# Edits to a minibinder against a Spirochaetaceae protein

The target is a zinc- or iron-chelating domain-containing protein from Spirochaetaceae.

Target sequence: MEKRFFCTQCGICCRYEEGFVFLSPRDLERLASFLGEEQDQVVEQHCRWVPLGAMDQLSLREQPNHDCVFWRDGGCLVYEARPLQCRTYPLWRHILEEPQGWNQEAESCPGIGIGRRVSLRAEKRSLRERQREQPVTRPRSESGAGRK

Starting binder, the first reference: KPFYLNLPPNGVNVEITKEDIKRLKGKTEEEMKKIIEEILKKRGIEPTEETKEEVTEAIITLLKVL

In silico complex, binder last:
Amino acid sequence: MEKRFFCTQCGICCRYEEGFVFLSPRDLERLASFLGEEQDQVVEQHCRWVPLGAMDQLSLREQPNHDCVFWRDGGCLVYEARPLQCRTYPLWRHILEEPQGWNQEAESCPGIGIGRRVSLRAEKRSLRERQREQPVTRPRSESGAGRK
Amino acid sequence: KPFYLNLPPNGVNVEITKEDIKRLKGKTEEEMKKIIEEILKKRGIEPTEETKEEVTEAIITLLKVL
Repeated sequence: MEKRFFCTQCGICCRYEEGFVFLSPRDLERLASFLGEEQDQVVEQHCRWVPLGAMDQLSLREQPNHDCVFWRDGGCLVYEARPLQCRTYPLWRHILEEPQGWNQEAESCPGIGIGRRVSLRAEKRSLRERQREQPVTRPRSESGAGRK
Repeated sequence: KPFYLNLPPNGVNVEITKEDIKRLKGKTEEEMKKIIEEILKKRGIEPTEETKEEVTEAIITLLKVL
């Protein structure tokens, strides 16, 4: 099946429902550089720690309506520096490799099915980058707020 | 969207979708382990007992904050 994609910047993947944008160390560095902020400032002001078992993983915050913290005024404020998770969408493993993954994702994303052809080389590069760049983690504290 | 869980240890990526979360809510831990085994198999990940327990624990903690 020929896959095509073009991001229409519609915001559907950034908005409306609970979700997470997990950051790698390189994502954090890239965001900090783009925003003109220190990395610990980015973490404090724009991120949250998400408990996943014994560890917390670093994610962007959401607004109260579940939009990404950076979704403002009809666009993503950091689009040019968007995290690897966002930059590689929709070239994610389950979307690419499951029998109906691409077609099911097309029901949510208007950019799937239009634009330039997605080569097998681009698919493999996406999966390799996602595997190489592990999320920022920390040990989870006990009794709640970001640590158990 | 789908969101992506990268679970320690050792870099096994488990993509967890919104539909997966819907299936997992309200389940007992035993029921969750069975569903998680299905998810792991679909995503090409060997469902060893260690991996199943690790992912289940992560989901349980995640569901407490959703």

All structures and binding effects here are computed predictions, not measurements.

## The strands and the binder's two ends

Step 1. What follows from changing tyrosine 4 to phenylalanine in the binder's first strand and glutamate 15 to lysine in its second?

Prediction: Binding weakens in the model, and the reference stays. Glu15 lies against the target's Trp92, Arg93 and His94, hydrogen bonding to the backbone of the last two and to the histidine side chain. Lysine cannot accept those bonds, though it finds a salt bridge with target Glu105. Phe4 keeps tyrosine's contact with target Arg130 and adds Trp92 and His94. The lost bonds are the likelier cause, but the edits are not separated.

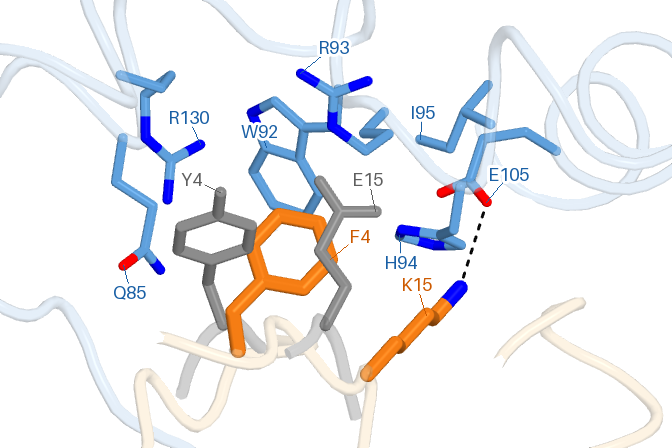
Glutamate 15 to lysine and tyrosine 4 to phenylalanine near target Trp92, Arg93, His94, Glu105 and Arg130, with old side chains gray, new ones orange and target residues blue. Throughout, dashed lines are the polar contacts of just the one model drawn; some don't hold up in repeat predictions, and the text doesn't count them.

Step 2. How does the binder fare with asparagine 6 to serine in the first strand and leucine 66 to arginine at the C-terminus?

Prediction: Predicted affinity falls sharply, and both edits are dropped. Asn6 hydrogen bonds to the target's Gln57 and Gln134, while Leu66 rests on its Glu18 and Phe20. The variant cannot be placed reliably, so its contacts are unknown and either edit could be responsible.

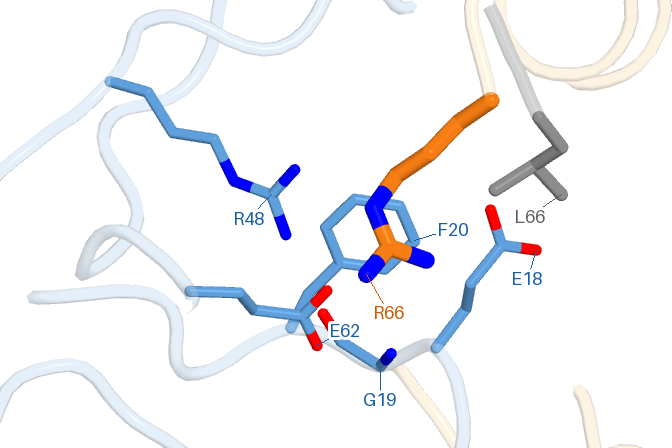
Leucine 66 to arginine, overlaid on the earlier pose, near target Glu18, Phe20 and Arg48.

Step 3. What happens with tyrosine 4 to histidine, together with valine 65 to histidine in the third helix?

Prediction: Predicted binding hardly changes, so the reference stands. His4 leaves the target's Arg130 and only grazes Phe22, while His65 meets target Pro51 as valine does. This suggests that the Arg130 contact is dispensable.

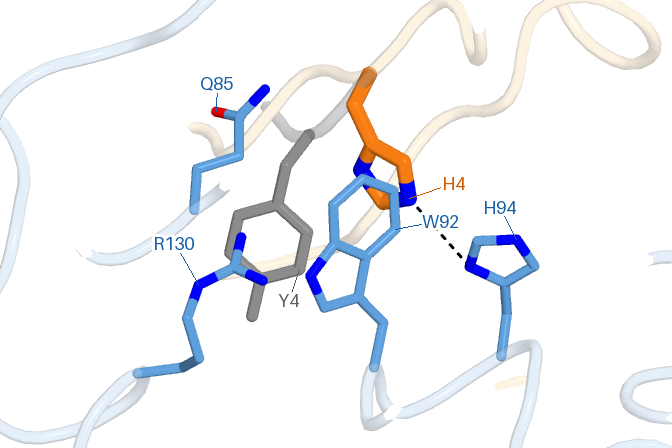
Tyrosine 4 to histidine near target Trp92, His94 and Arg130.

## The third helix and nearby loops

Step 4. What is the effect of leucine 62 to glutamate, in the third helix?

Prediction: The binder is predicted to bind far worse, and leucine stays. Leu62 sits against the target's Phe20 and Leu52, and the variant has no dependable pose. Covering these nonpolar residues with a carboxylate would probably cost it its water without supplying a partner.

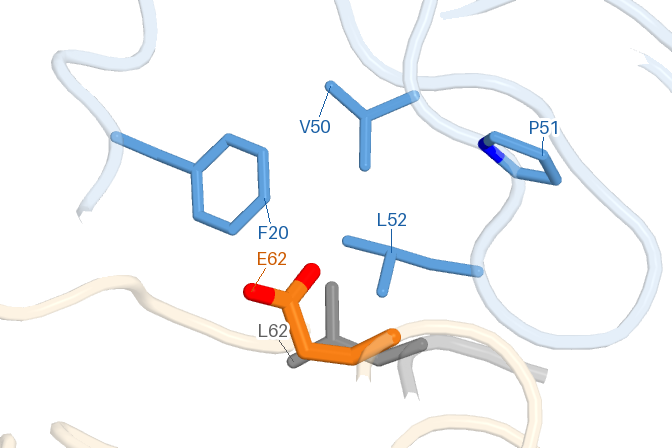
Leucine 62 to glutamate beside target Phe20, Pro51 and Leu52.

Step 5. What comes of two loop edits, phenylalanine 3 to valine and isoleucine 45 to glutamine?

Prediction: The modelled interface deteriorates, and neither edit is kept. Val3 still touches the target's Phe20, and Gln45 reaches Arg93 where isoleucine has no steady partner. However, binder Lys1 and Leu7 lose contact with target Cys13 and Leu52, and Thr61 loses its bond to the target's Pro51 backbone. The smaller valine may seat the binder less well, though its share is uncertain.

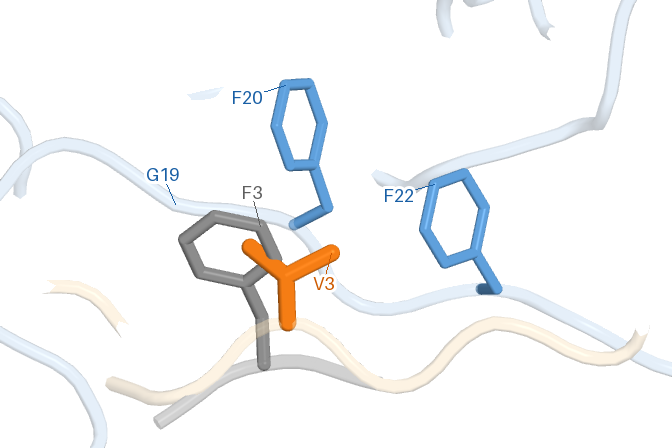
Phenylalanine 3 to valine beside target Gly19, Phe20 and Phe22.

Step 6. How do lysine 42 to histidine in the second helix and threonine 61 to histidine in the third affect the design?

Prediction: Predicted affinity is about level, and the reference remains. His42 hydrogen bonds to the target's Glu98, which lysine only brushes. His61 keeps threonine's bond to the backbone of target Gly53 but loses the one to Pro51. Gains and losses may cancel.

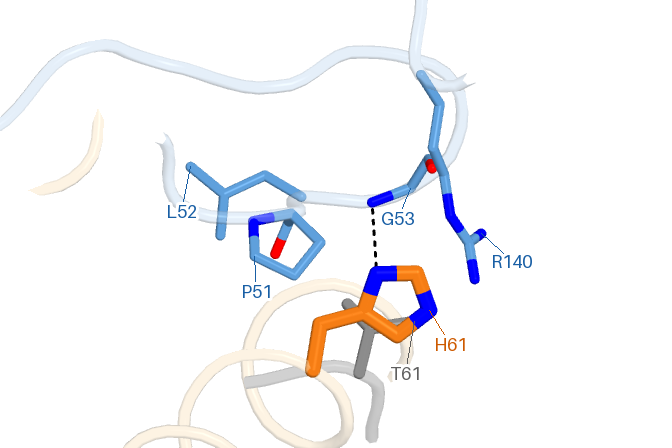
Threonine 61 to histidine beside target Pro51, Leu52 and Gly53.

Step 7. What if tyrosine 4 to histidine is paired with glutamate 57 to arginine in the third helix?

Prediction: The pair is predicted to bind about as well as the reference and is not adopted. Here His4 stays against the target's Arg130 and adds a hydrogen bond, with no evident benefit. Binder residue 57 only skims target Gly53 with either charge, which may explain the tolerance.

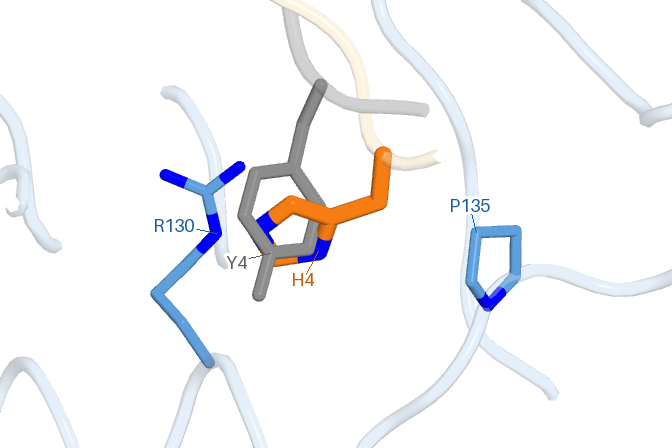
Tyrosine 4 to histidine, with the old binder overlaid on the new pose, near target Arg130 and Pro135.

Step 8. How does the model respond to phenylalanine 3 to tyrosine and isoleucine 45 to leucine, both in loops?

Prediction: Computed binding is much the same, leaving the reference in place. Tyr3 preserves the aromatic contact with the target's Phe20 and adds Gly19, while residue 45 still has no lasting partner. Both swaps largely conserve size and chemistry.

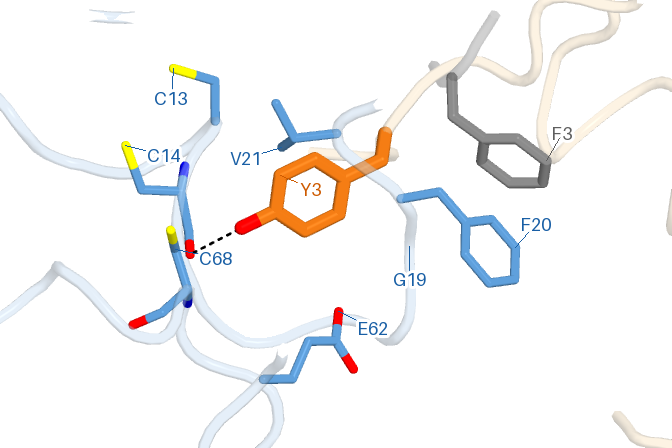
Phenylalanine 3 to tyrosine near target Gly19, Phe20 and Val21.

Step 9. What does alanine 58 to tryptophan do in the third helix?

Prediction: The modelled interface holds steady, and alanine stays. Both side chains touch only the target's Leu52. There seems to be room for the large ring, but nothing more for it to engage.

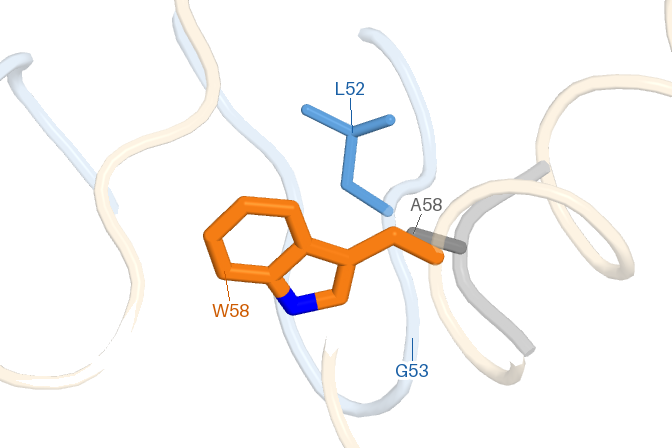
Alanine 58 to tryptophan beside target Leu52 and Gly53.

## The N-terminal segment and the C-terminal end

Step 10. What results from proline 2 to leucine, in the N-terminal loop?

Prediction: This edit is predicted to strengthen binding, and the variant becomes the reference. Pro2 lies against the target's Trp92, whereas Leu2 makes a backbone hydrogen bond to Gln85. Replacing proline frees the backbone and gives it an amide hydrogen, which may help the loop settle.

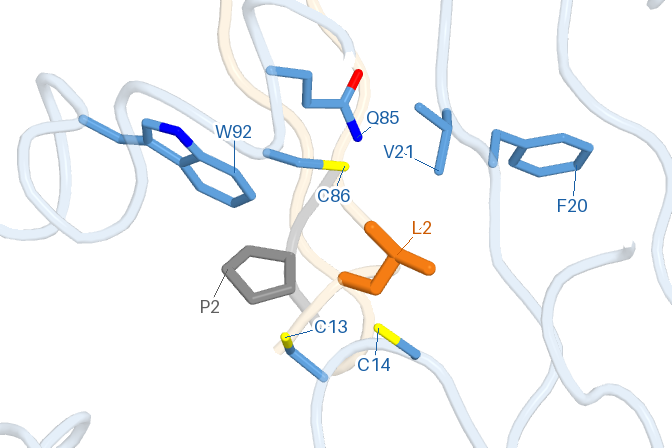
Proline 2 to leucine, with the old binder overlaid on the new pose, near target Phe20, Gln85 and Trp92.

Step 11. With Leu2 in place, what follows from asparagine 6 to lysine and leucine 66 to lysine?

Prediction: Predicted binding is much weaker, and both edits are discarded. In this reference, Asn6 makes only glancing contact with the target's Gln57 and Pro135, while Leu66 still covers Glu18 and Phe20. The variant gives no trustworthy pose. As in step 2, the two positions change together, so neither can be singled out.

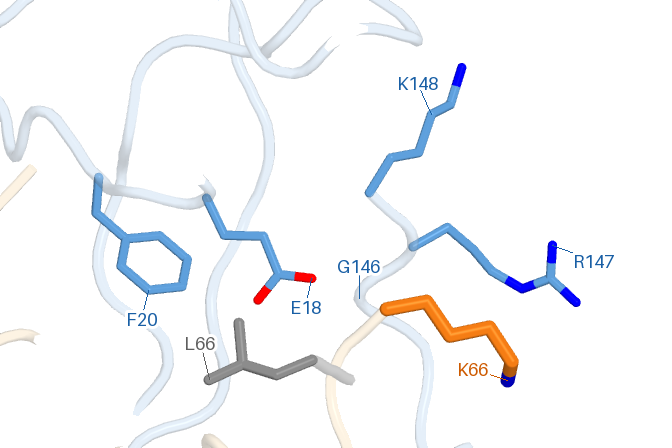
Leucine 66 to lysine, overlaid on the earlier pose, near target Glu18, Phe20 and Lys148.

Step 12. What about leucine 66 to alanine on its own?

Prediction: The edit is predicted to weaken binding greatly, so leucine is retained. Again the binder cannot be placed with confidence. Since alanine adds no charge, losing leucine's nonpolar bulk against the target's Glu18 and Phe20 seems sufficient, and it could also account for steps 2 and 11.

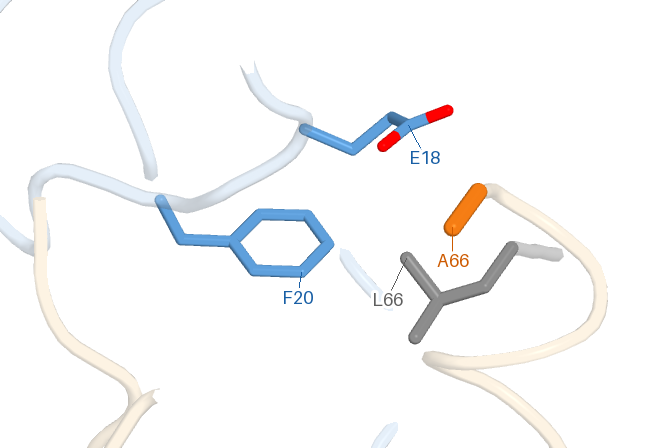
Leucine 66 to alanine beside target Glu18 and Phe20.

Step 13. How does the third helix take alanine 58 to proline with valine 65 to tryptophan?

Prediction: Predicted affinity rises, and both edits enter the reference. Valine touches only the target's Pro51, but Trp65 spreads across Phe20, Arg48, Val50 and Pro51, while binder Leu66 comes off Phe20. Pro58 meets target Leu52 as alanine does. The broad indole ring is the likelier source of the gain, although it is not tested alone.

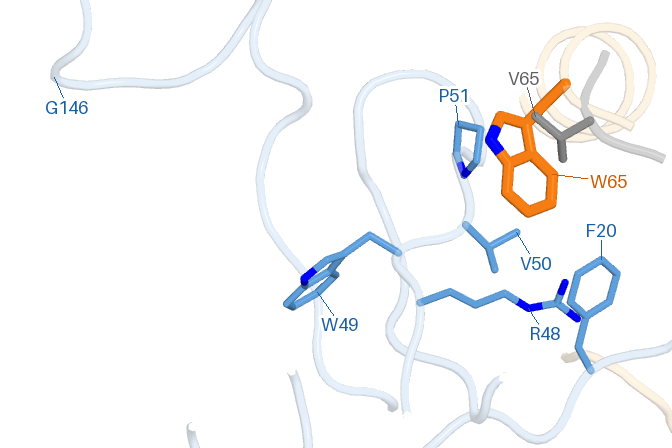
Valine 65 to tryptophan against target Phe20, Arg48, Val50 and Pro51.

Step 14. What is the outcome of asparagine 6 to isoleucine together with proline 58 to alanine?

Prediction: The modelled interface improves, and this variant is the new reference. Asn6 by now has no stable contact, whereas Ile6 rests on the target's Gln134 and Pro135. Residue 58 stays on target Leu52. Isoleucine suits both a strand and a proline neighbour, but removing proline from the helix may also help.

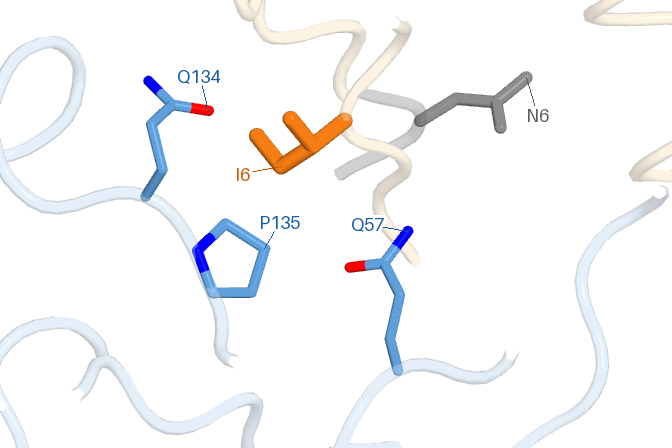
Asparagine 6 to isoleucine near target Gln57, Gln134 and Pro135.

## The third helix and the second strand

Step 15. What happens when the edit is leucine 62 to asparagine?

Prediction: Predicted affinity drops steeply, and Leu62 remains. Asn62 still touches the target's Leu52 and bonds to the Pro51 backbone, but it leaves Phe20. Binder Thr61 also loses both its bonds to the target backbone. Taken with step 4, this suggests that polarity, even without charge, suits this patch poorly.

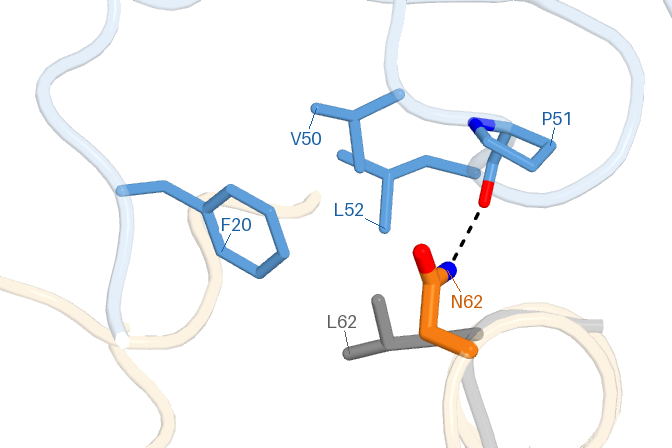
Leucine 62 to asparagine beside target Phe20, Pro51 and Leu52.

Step 16. How do asparagine 13 to glutamine in the second strand and tryptophan 65 to glutamine play out?

Prediction: The variant is predicted to bind worse and is set aside. Gln65 touches and hydrogen bonds to target Pro51 alone, giving up tryptophan's contacts with Phe20, Arg48 and Val50, and with Gly146 and Lys148 in the target's tail. Gln13 keeps asparagine's bond to the target's Arg130 backbone but loses the one to Gln134. Both losses may count.

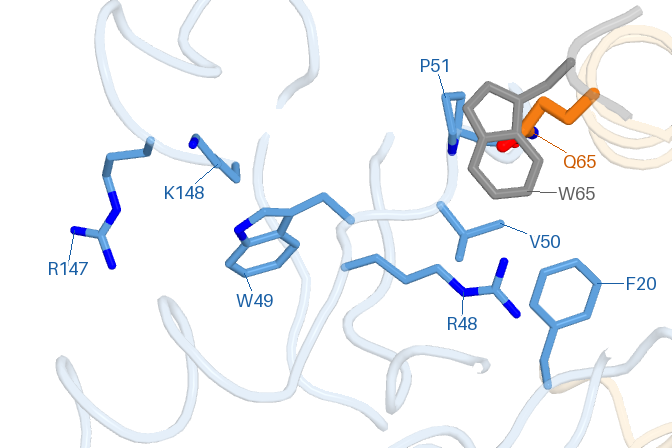
Tryptophan 65 to glutamine near target Phe20, Arg48, Val50, Pro51 and Lys148.

Step 17. What do the strand edits isoleucine 6 to leucine and glutamate 15 to serine bring?

Prediction: Predicted binding is weaker, and the reference is unchanged. Leu6 keeps the contacts with the target's Gln134 and Pro135. Ser15 touches only His94 and makes none of glutamate's hydrogen bonds, so suspicion falls mainly on this shorter side chain.

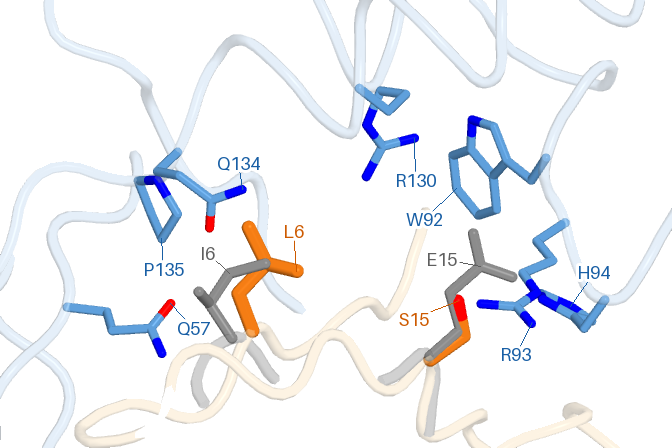
Glutamate 15 to serine and isoleucine 6 to leucine near target Trp92, Arg93, His94, Gln134 and Pro135.

Step 18. And what of glutamate 15 to leucine alone?

Prediction: Predicted affinity falls, so glutamate stays. Leu15 retains only a contact with the target's His94, and binder Gly11 and Asn13 lose bonds to target Gln131 and Arg130. Lysine, serine and leucine all lack the carboxylate, which points to its hydrogen bonds as the important feature.

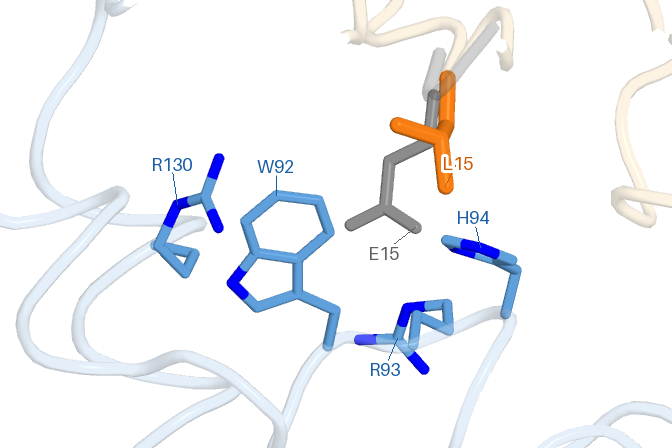
Glutamate 15 to leucine beside target Trp92, Arg93 and His94.

## What this target wants from a binder

The best design comes from step 14 and carries proline 2 to leucine, asparagine 6 to isoleucine and valine 65 to tryptophan. It is predicted to bind far better than the start, with a confidently modelled interface.

Final sequence: KLFYLILPPNGVNVEITKEDIKRLKGKTEEEMKKIIEEILKKRGIEPTEETKEEVTEAIITLLKWL

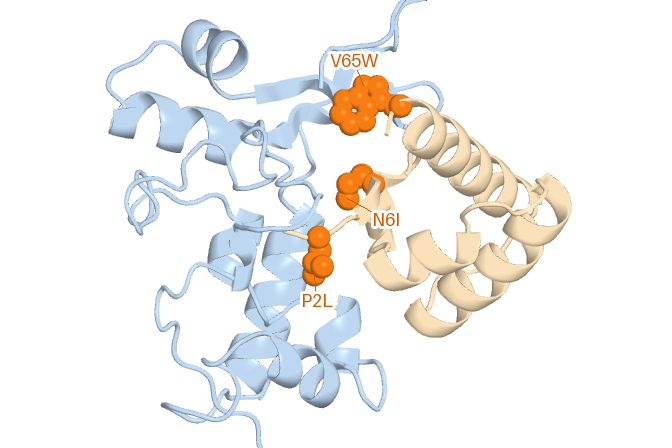
The final complex, with the target pale blue, the binder pale orange and side chains that differ from the start as orange spheres.

The predictions favor nonpolar cover from the third helix: Leu62 on the target's Phe20 and Leu52, and probably a broad aromatic at 65 over Phe20, Arg48, Val50 and Pro51. They also favor Leu66, although its importance is shown only before Trp65 arrives and its side-chain contacts fade.

Along the strands, they favor Glu15 bonding to the target's Arg93 and His94, and tentatively a branched nonpolar residue at 6 against Pro135. In the N-terminal loop, leucine is preferred to proline at 2, and an aromatic at 3 seems to suit target Phe20. Binder positions 4, 57 and 58 appear more forgiving.

The changes to avoid, by these predictions, are polar residues at 62, small or charged ones at 66, and loss of the carboxylate at 15. In these models, a new hydrogen bond or salt bridge does not make up for disturbing those anchors.